The target is a hypothetical protein from Burkholderiaceae.

Target sequence: MVSTVEREIPVKAYVVNQGGQLVATLENGVEIREDDPRVLADRLFEAGVRKEEVAMPDWRAGDVSPHAGVKIKLYARLAQLREL

Starting binder sequence: SDEKRKLIEEIEELIEDFDEAMEFFEKELKALRKKAEKEGGKKEKVEKMIEELEEIMPEFIEEFEEELEALEEELEKL

Computed backbone of the complex, before any changes:
């Protein structure tokens, strides 16, 4: 087994849209469900998840992808929390 | 048609969500810039926050534009 993992940041939370609600699935299988992307960011940060460790589907994945505006709010809040 | 109406509603939601995010973002940037002007000793930390916020924006603006174009193309087919 040969693997070079350099500058690669692990994904610790995967966030999707389900019926107008945001659902984050953590590495340990825990799901966090929130309507507000900023509240979701607060909970992810409290769980030890950083901005770079969050992944979301591209818009081409359809309804499962949060809208770009929702993504902006989520990442912007995570960035703010890190600098506080 | 019902399909056309739903697609128009989706486009409106996409635009509304994006507009709200941009307004929030602009407000936060203005507040941070004012704070940086007033706080000499903490100016560097505030400016780094501004840089991080500005770095995420272009990617999602492009994503918004691509999704909007795709939805508008679908609307034209109906």
């Amino acid at each position: 087994m040969v693997s070079t993992v350099e500058r690669e940041i692990p994904v610790k939370a995967y966030v999707v849209n389900q019926g107008g609600q945001l659902v984050a699935t953590l590495e340990n299988g825990v799901e966090i469900r929130e309507d507000d992307p900023r509240v979701l960011a607060d909970r992810l940060f409290e769980a030890g998840v950083r901005k770079e460790e969050v992944a979301m589907p591209d818009w081409r994945a359809g309804d499962v992808s949060p809208h770009a505006g929702v993504k902006i709010k989520l990442y912007a809040r995570l960035a703010q929390l890190r600098e506080l | 048609s019902d399909e056309k109406r739903k697609l128009i509603e989706e486009i409106e939601e996409l635009i509304e969500d994006f507009d709200e995010a941009m307004e929030f973002f602009e407000k936060e940037l203005k507040a941070l810039r004012k704070k940086a002007e007033k706080e000499g000793g903490k100016k560097e930390k505030v400016e780094k926050m501004i840089e991080e916020l500005e770095e995420i924006m272009p990617e999602f603006i492009e994503e918004f534009e691509e999704e909007l174009e795709a939805l508008e193309e679908e609307l034209e087919k109906l």

Every structure and outcome here is a computed prediction, with nothing measured in a lab.

## Mutant 1

Binder Glu28, in the first helix, hydrogen-bonds to target Gln80. Can you tell me whether glutamate 28 to asparagine improves affinity?

Result: No, predicted affinity drops. The mutant cannot be placed reliably on the target, though the shorter asparagine may be a poorer partner for Gln80.

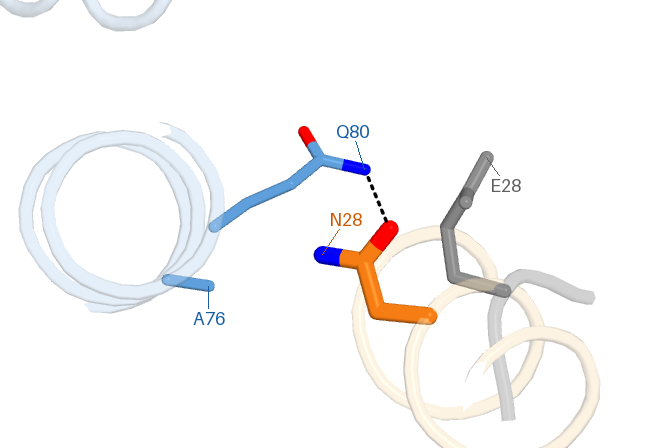
Glutamate 28 to asparagine near target Ala76 and Gln80, with the old side chain gray, the new one orange and target residues blue. Dashes in these pictures mark polar contacts in a single prediction; a bond that most other predictions lack is treated as absent in the text.

## Mutant 2

Binder Glu13 grazes target His67, and Leu14 rests against it. In the second helix, Glu63 forms a salt bridge with target Lys71, contacts Trp59 and Ala68, and lies near the like-charged Asp58. What do glutamate 13 to phenylalanine, leucine 14 to phenylalanine and glutamate 63 to alanine do to the complex?

Result: They weaken it in the prediction, leaving its arrangement uncertain. Losing the salt bridge is one possible cause among three edits.

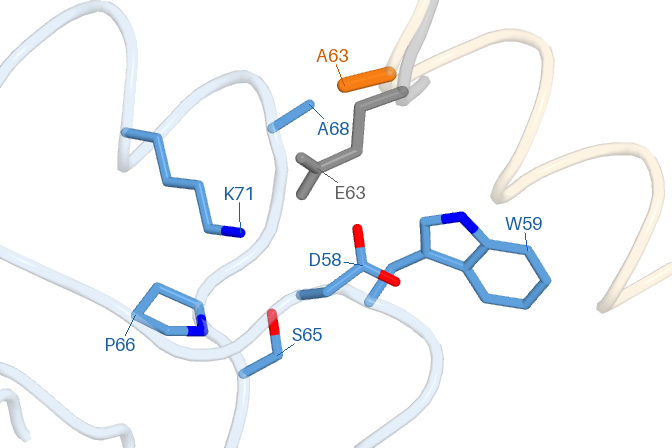
Glutamate 63 to alanine, overlaid on the parent pose near target Trp59 and Lys71.

## Mutant 3

Binder Phe24, in the first helix, lies against target Arg38. Does phenylalanine 24 to glutamate affect binding?

Result: It seems to: predicted binding weakens, and no dependable pose emerges. An acid near arginine looks attractive, but shielding its charge from water may cost more than it returns.

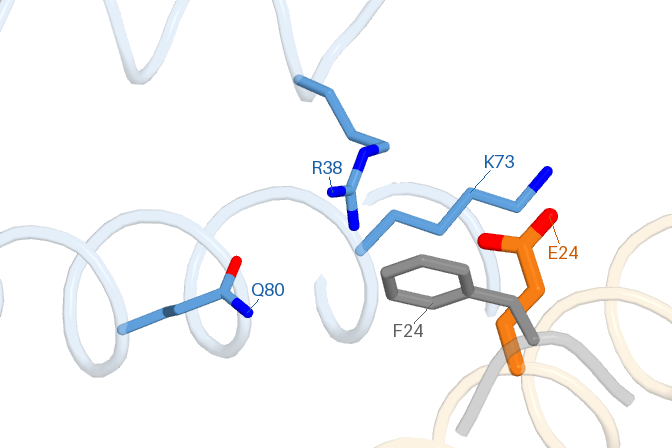
Phenylalanine 24 to glutamate near target Arg38, Lys73 and Gln80.

## Mutant 4

Binder Glu67, in the second helix, contacts target Trp59. Does glutamate 67 to methionine make the binder bind better?

Result: No, it is predicted to bind worse. Methionine often suits an aromatic neighbor, and without a trustworthy pose the loss goes unexplained.

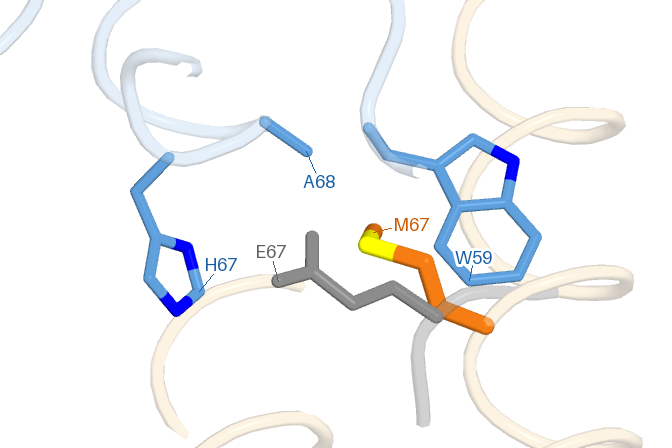
Glutamate 67 to methionine near target Trp59, His67 and Ala68.

## Mutant 5

Binder Ala21, in the first helix, sits against target Gly69, Ile72 and Lys73. Binder Glu28 bonds to target Gln80, and Glu52 pairs with target Arg82 near the like-charged Glu83. Do alanine 21 to isoleucine, glutamate 28 to histidine and glutamate 52 to histidine bring a gain in affinity?

Result: No, they greatly reduce predicted affinity, and the pose is unresolved. Isoleucine may crowd the target helix, but the other edits could also contribute.

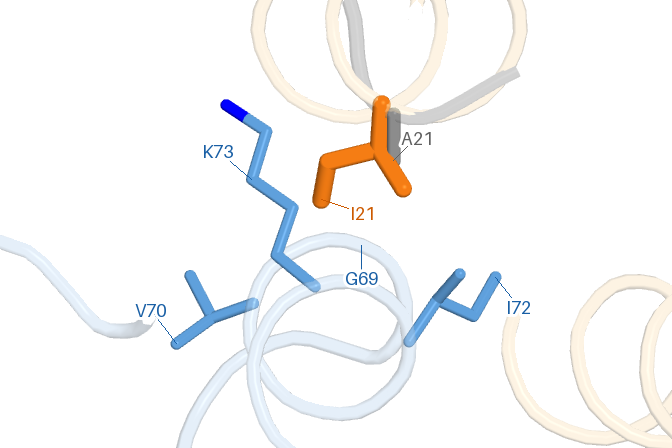
Alanine 21 to isoleucine, overlaid on the parent pose near target Gly69, Ile72 and Lys73.

## Mutant 6

Binder Leu14, Met49 and Met57 touch target His67, Glu83 and Ile72, respectively. Can you say whether leucine 14 to glutamate, methionine 49 to valine and methionine 57 to valine improve affinity?

Result: No, predicted affinity is steady, and the parent sequence stays. Val49 meets target Gln80 and Glu83, while positions 14 and 57 lose steady contact. Binder Glu20 loses its salt bridge to target Lys73, but Glu63 gains a hydrogen bond to the target's Trp59 backbone, so gains may offset losses.

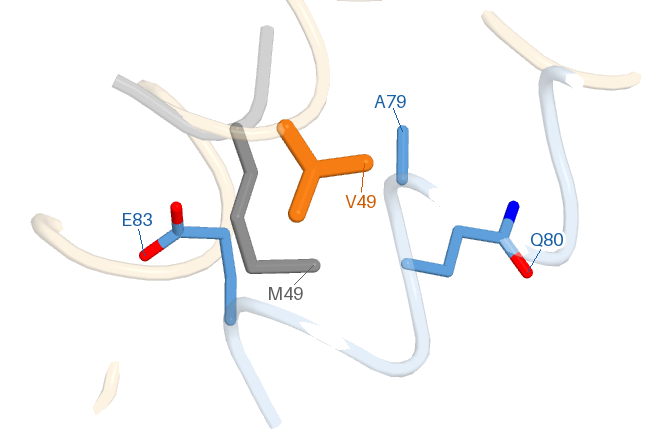
Methionine 49 to valine near target Ala79, Gln80 and Glu83.

## Mutant 7

Binder Ile56, in the second helix, nestles against target Tyr75 and Ala76. What does isoleucine 56 to valine do to the strength of the complex?

Result: It weakens the modelled complex, whose geometry becomes doubtful. Valine is one carbon smaller and may leave this hydrophobic contact underfilled.

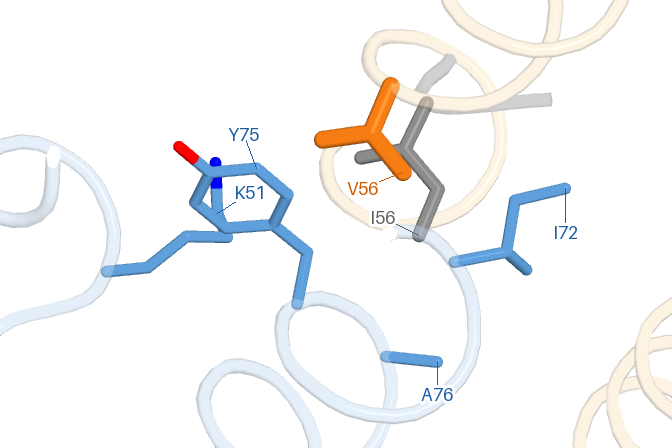
Isoleucine 56 to valine near target Ile72, Tyr75 and Ala76.

## Mutant 8

Binder Glu63 pairs with target Lys71 and touches Trp59 and Ala68, close to Asp58. Tell me whether glutamate 63 to isoleucine affects binding.

Result: It seems to: predicted binding weakens, with no reliable placement. The salt bridge probably matters more than any repulsion from target Asp58.

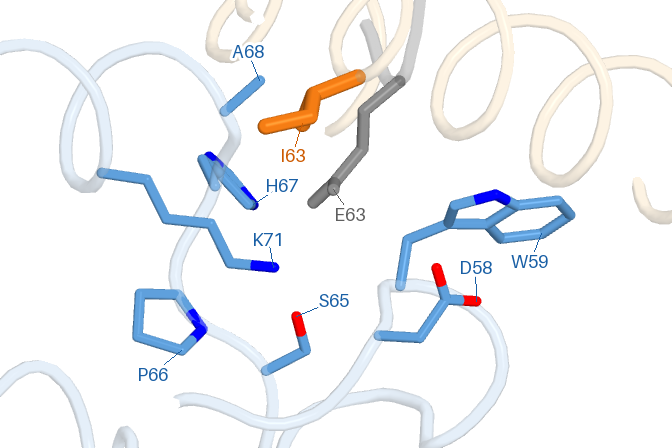
Glutamate 63 to isoleucine, overlaid on the parent pose near target Asp58, Trp59 and Lys71.

## Mutant 9

Binder Ala21 presses its methyl group against target Gly69, Ile72 and Lys73. Does alanine 21 to glycine make the binder bind better?

Result: Yes, predicted binding rises sharply, and this becomes the parent sequence. Gly21 only brushes those residues, while binder Phe24 gains target Arg77, Met49 gains target Arg82, and Lys35 pairs with target Glu83. Glycine usually destabilizes helices, but here removing the methyl may let the two proteins settle closer.

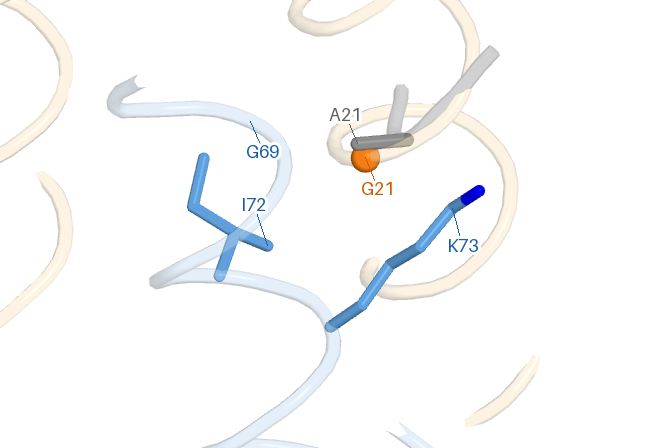
Alanine 21 to glycine near target Gly69, Ile72 and Lys73.

## Mutant 10

Binder Glu52 and Glu63 form salt bridges with target Arg82 and Lys71, and binder Phe64 skims target Ala68. Are glutamate 52 to glutamine, glutamate 63 to leucine and phenylalanine 64 to tryptophan a gain-of-affinity combination?

Result: No, predicted affinity falls steeply and no credible pose remains. Removing both salt bridges is a plausible cause, though the bulkier tryptophan could share the blame.

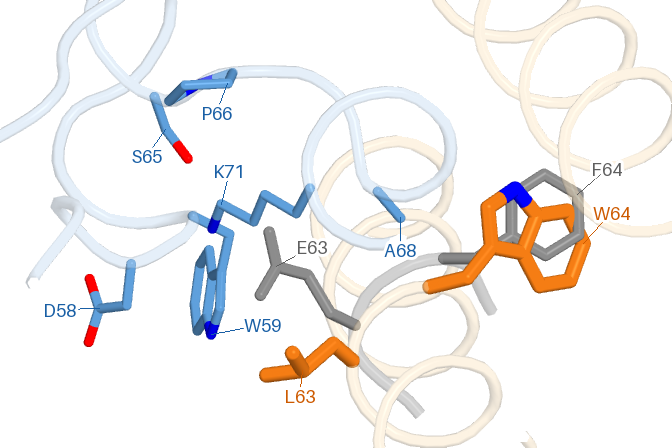
Glutamate 63 to leucine and phenylalanine 64 to tryptophan near target Trp59, Ala68 and Lys71.

## Mutant 11

Binder Phe24 now contacts target Arg38, Lys73, Ala76 and Arg77. Can you tell me whether phenylalanine 24 to alanine improves affinity?

Result: No, predicted affinity holds steady, and the parent sequence is kept. Ala24 only grazes target Lys73, so the ring seems dispensable here. The earlier loss with glutamate may reflect its charge, although that parent sequence differed.

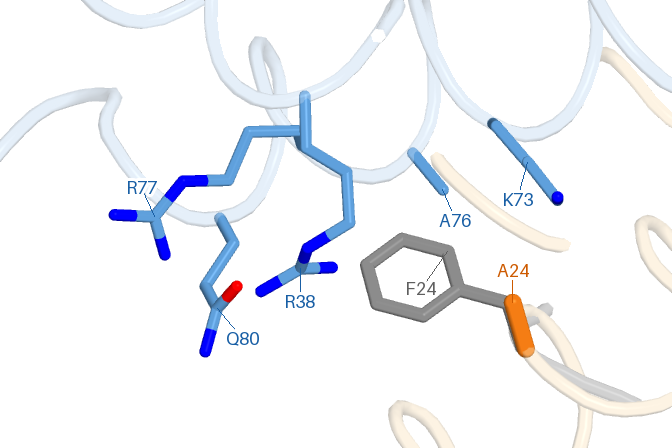
Phenylalanine 24 to alanine near target Arg38, Lys73, Ala76 and Arg77.

## Mutant 12

Binder Asp17, in the first helix, hydrogen-bonds to target His67 and touches Val70. Binder Lys42, in the loop, has no steady contact, while Met49 meets target Arg82 and Glu83. What do aspartate 17 to arginine, lysine 42 to aspartate and methionine 49 to glutamine do to the complex?

Result: They weaken the predicted complex greatly, leaving no convincing pose. Arginine may disrupt the bond to target His67, but that edit is not isolated.

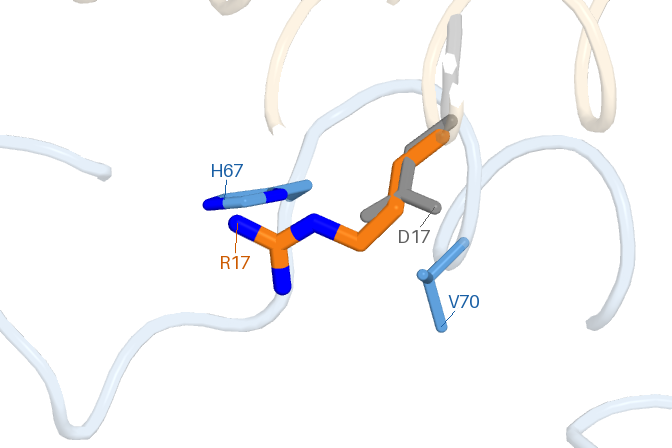
Aspartate 17 to arginine, overlaid on the parent pose near target His67 and Val70.

## Mutant 13

Binder Glu13 brushes target His67, Phe24 lies by target Arg38 and Lys73, and Phe60 rests on target Lys71, Ile72 and Tyr75. Do glutamate 13 to tyrosine, phenylalanine 24 to glutamate and phenylalanine 60 to tryptophan affect binding?

Result: They seem to: predicted binding weakens drastically, and placement is uncertain. Glu24 was already unfavorable alone, and the two large rings may add crowding.

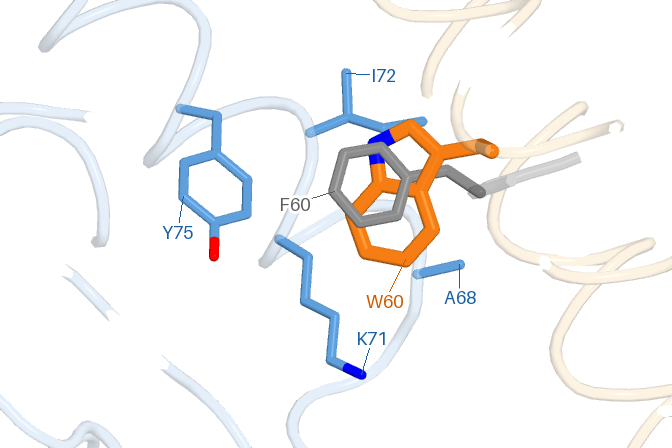
Phenylalanine 60 to tryptophan near target Lys71, Ile72 and Tyr75.

## Mutant 14

Binder Asp17 contacts target His67 and Val70, hydrogen-bonding to the histidine. Does aspartate 17 to leucine make the binder bind better?

Result: No, it is predicted to bind far worse. Leu17 touches both residues but cannot make that bond. New hydrogen bonds, from binder Glu63 to the target's Trp59 backbone and binder Glu67 to target His67, apparently do not compensate.

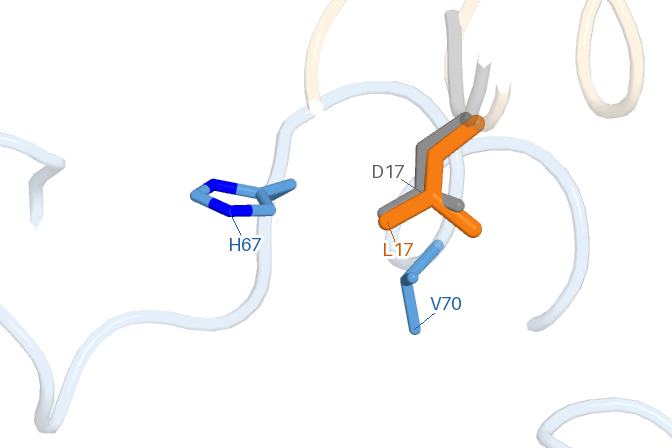
Aspartate 17 to leucine near target His67 and Val70.

## Mutant 15

Binder Ala70, late in the second helix, touches target Trp59. Is alanine 70 to histidine a gain-of-affinity edit?

Result: Yes, predicted affinity improves, making this the parent sequence. His70 keeps the contact, and its ring probably covers more of the tryptophan. The gain comes even though binder Lys35 and Met49 lose their contacts with target Glu83 and Arg82, respectively.

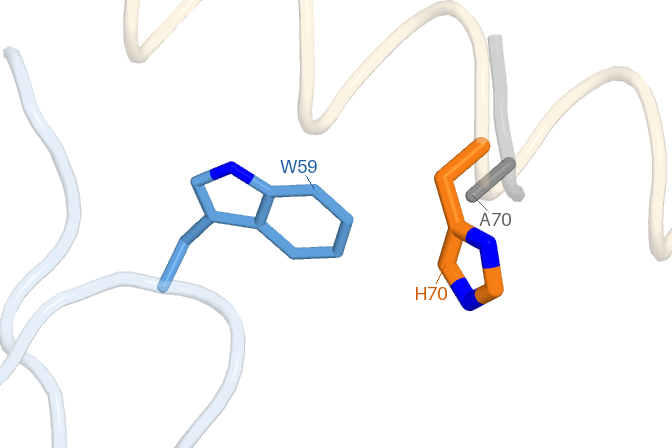
Alanine 70 to histidine beside target Trp59.

## Mutant 16

Binder Met49 touches target Glu83, Phe60 rests on target Lys71, Ile72 and Tyr75, and Glu67 meets target Trp59. Can you say whether methionine 49 to leucine, phenylalanine 60 to isoleucine and glutamate 67 to tyrosine improve affinity?

Result: No, predicted affinity drops. Leu49 adds target Ala79, Tyr67 stays on Trp59, and Ile60 trades Tyr75 for Ala68. Binder Asp17 switches its hydrogen bond from target His67 to the Gly69 backbone. That shift or the lost aromatic contact could explain the drop.

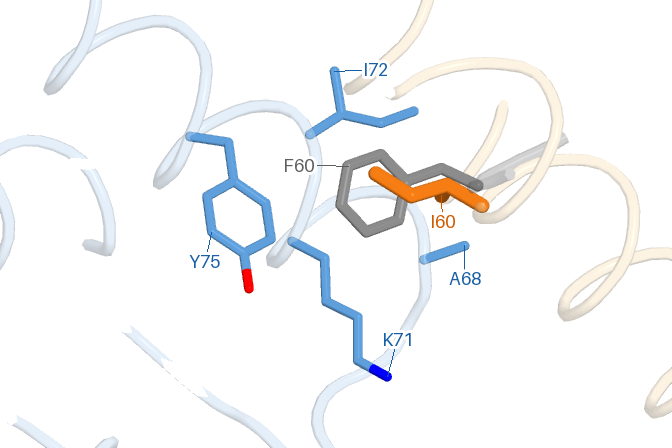
Phenylalanine 60 to isoleucine near target Ala68, Lys71, Ile72 and Tyr75.

## Mutant 17

Binder Glu37, in the first helix, makes no lasting target contact. What does glutamate 37 to lysine do to the strength of the complex?

Result: Nothing notable is predicted, so the parent sequence stands. Lys37 also stays clear of the target, presumably too distant for the charge reversal to matter.

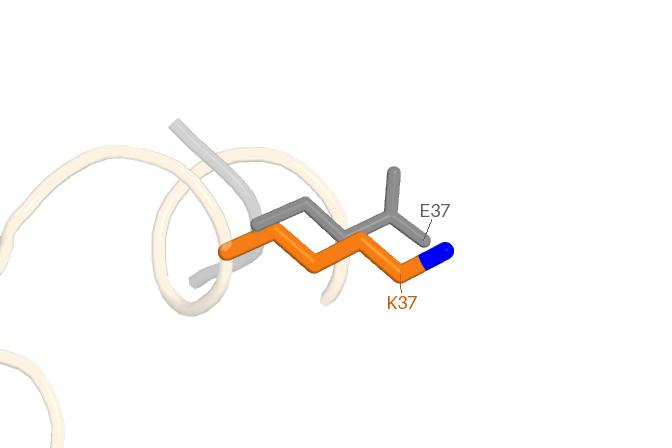
Glutamate 37 to lysine, with no target residue close enough to draw.

## Mutant 18

Binder Glu28 hydrogen-bonds to target Gln80, Met49 touches target Glu83, and Glu67 contacts target Trp59. Tell me whether glutamate 28 to leucine, methionine 49 to alanine and glutamate 67 to histidine affect binding.

Result: They seem to: predicted binding improves, and all three are carried forward. Leu28 lies against target Ala76 and Gln80, while Ala49 and His67 keep the old partners. Binder Glu63 gains a hydrogen bond to the target's Trp59 backbone as Glu66 loses its bond to that residue. Nonpolar packing at 28 or a ring at 67 may help, but neither is tested alone.

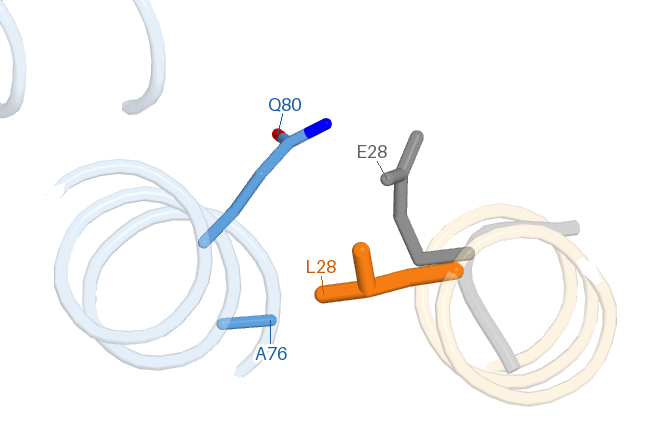
Glutamate 28 to leucine near target Ala76 and Gln80.

## What the target asks of a binder

The best design is mutant 18, carrying Gly21, Leu28, Ala49, His67 and His70. It is predicted to bind far better than the start.

Final binder sequence: SDEKRKLIEEIEELIEDFDEGMEFFEKLLKALRKKAEKEGGKKEKVEKAIEELEEIMPEFIEEFEEHLEHLEEELEKL

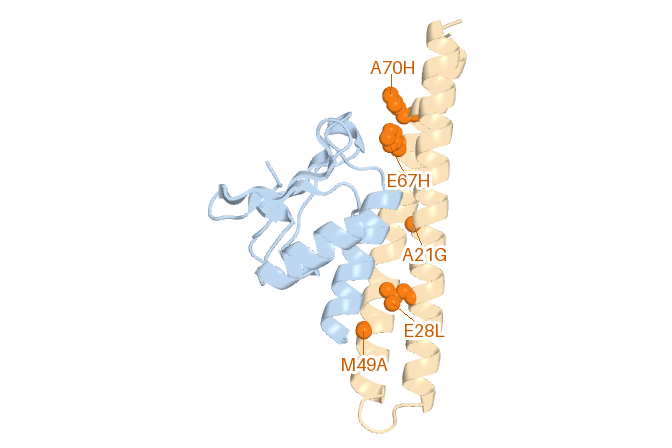
The final complex, with the target pale blue, the binder pale orange and side chains that differ from the start as orange spheres.

The predictions favor glycine at binder position 21, facing target Gly69, and histidine at 70, against target Trp59. They favor keeping binder Asp17 for its hydrogen bond to target His67, Glu63 for its salt bridge to target Lys71, and Ile56 against target Tyr75. On evidence from combined edits only, they also favor Phe60 over target Ile72 and Tyr75, Glu52 beside target Arg82, and Leu28, Ala49 and His67 as a set.

Binder position 24 tolerates alanine, and 37 tolerates lysine. The predictions argue against glutamate at 24, asparagine at 28, methionine at 67, shrinking Ile56, replacing Asp17 or Glu63 with a hydrophobic residue, and probably any added bulk at 21.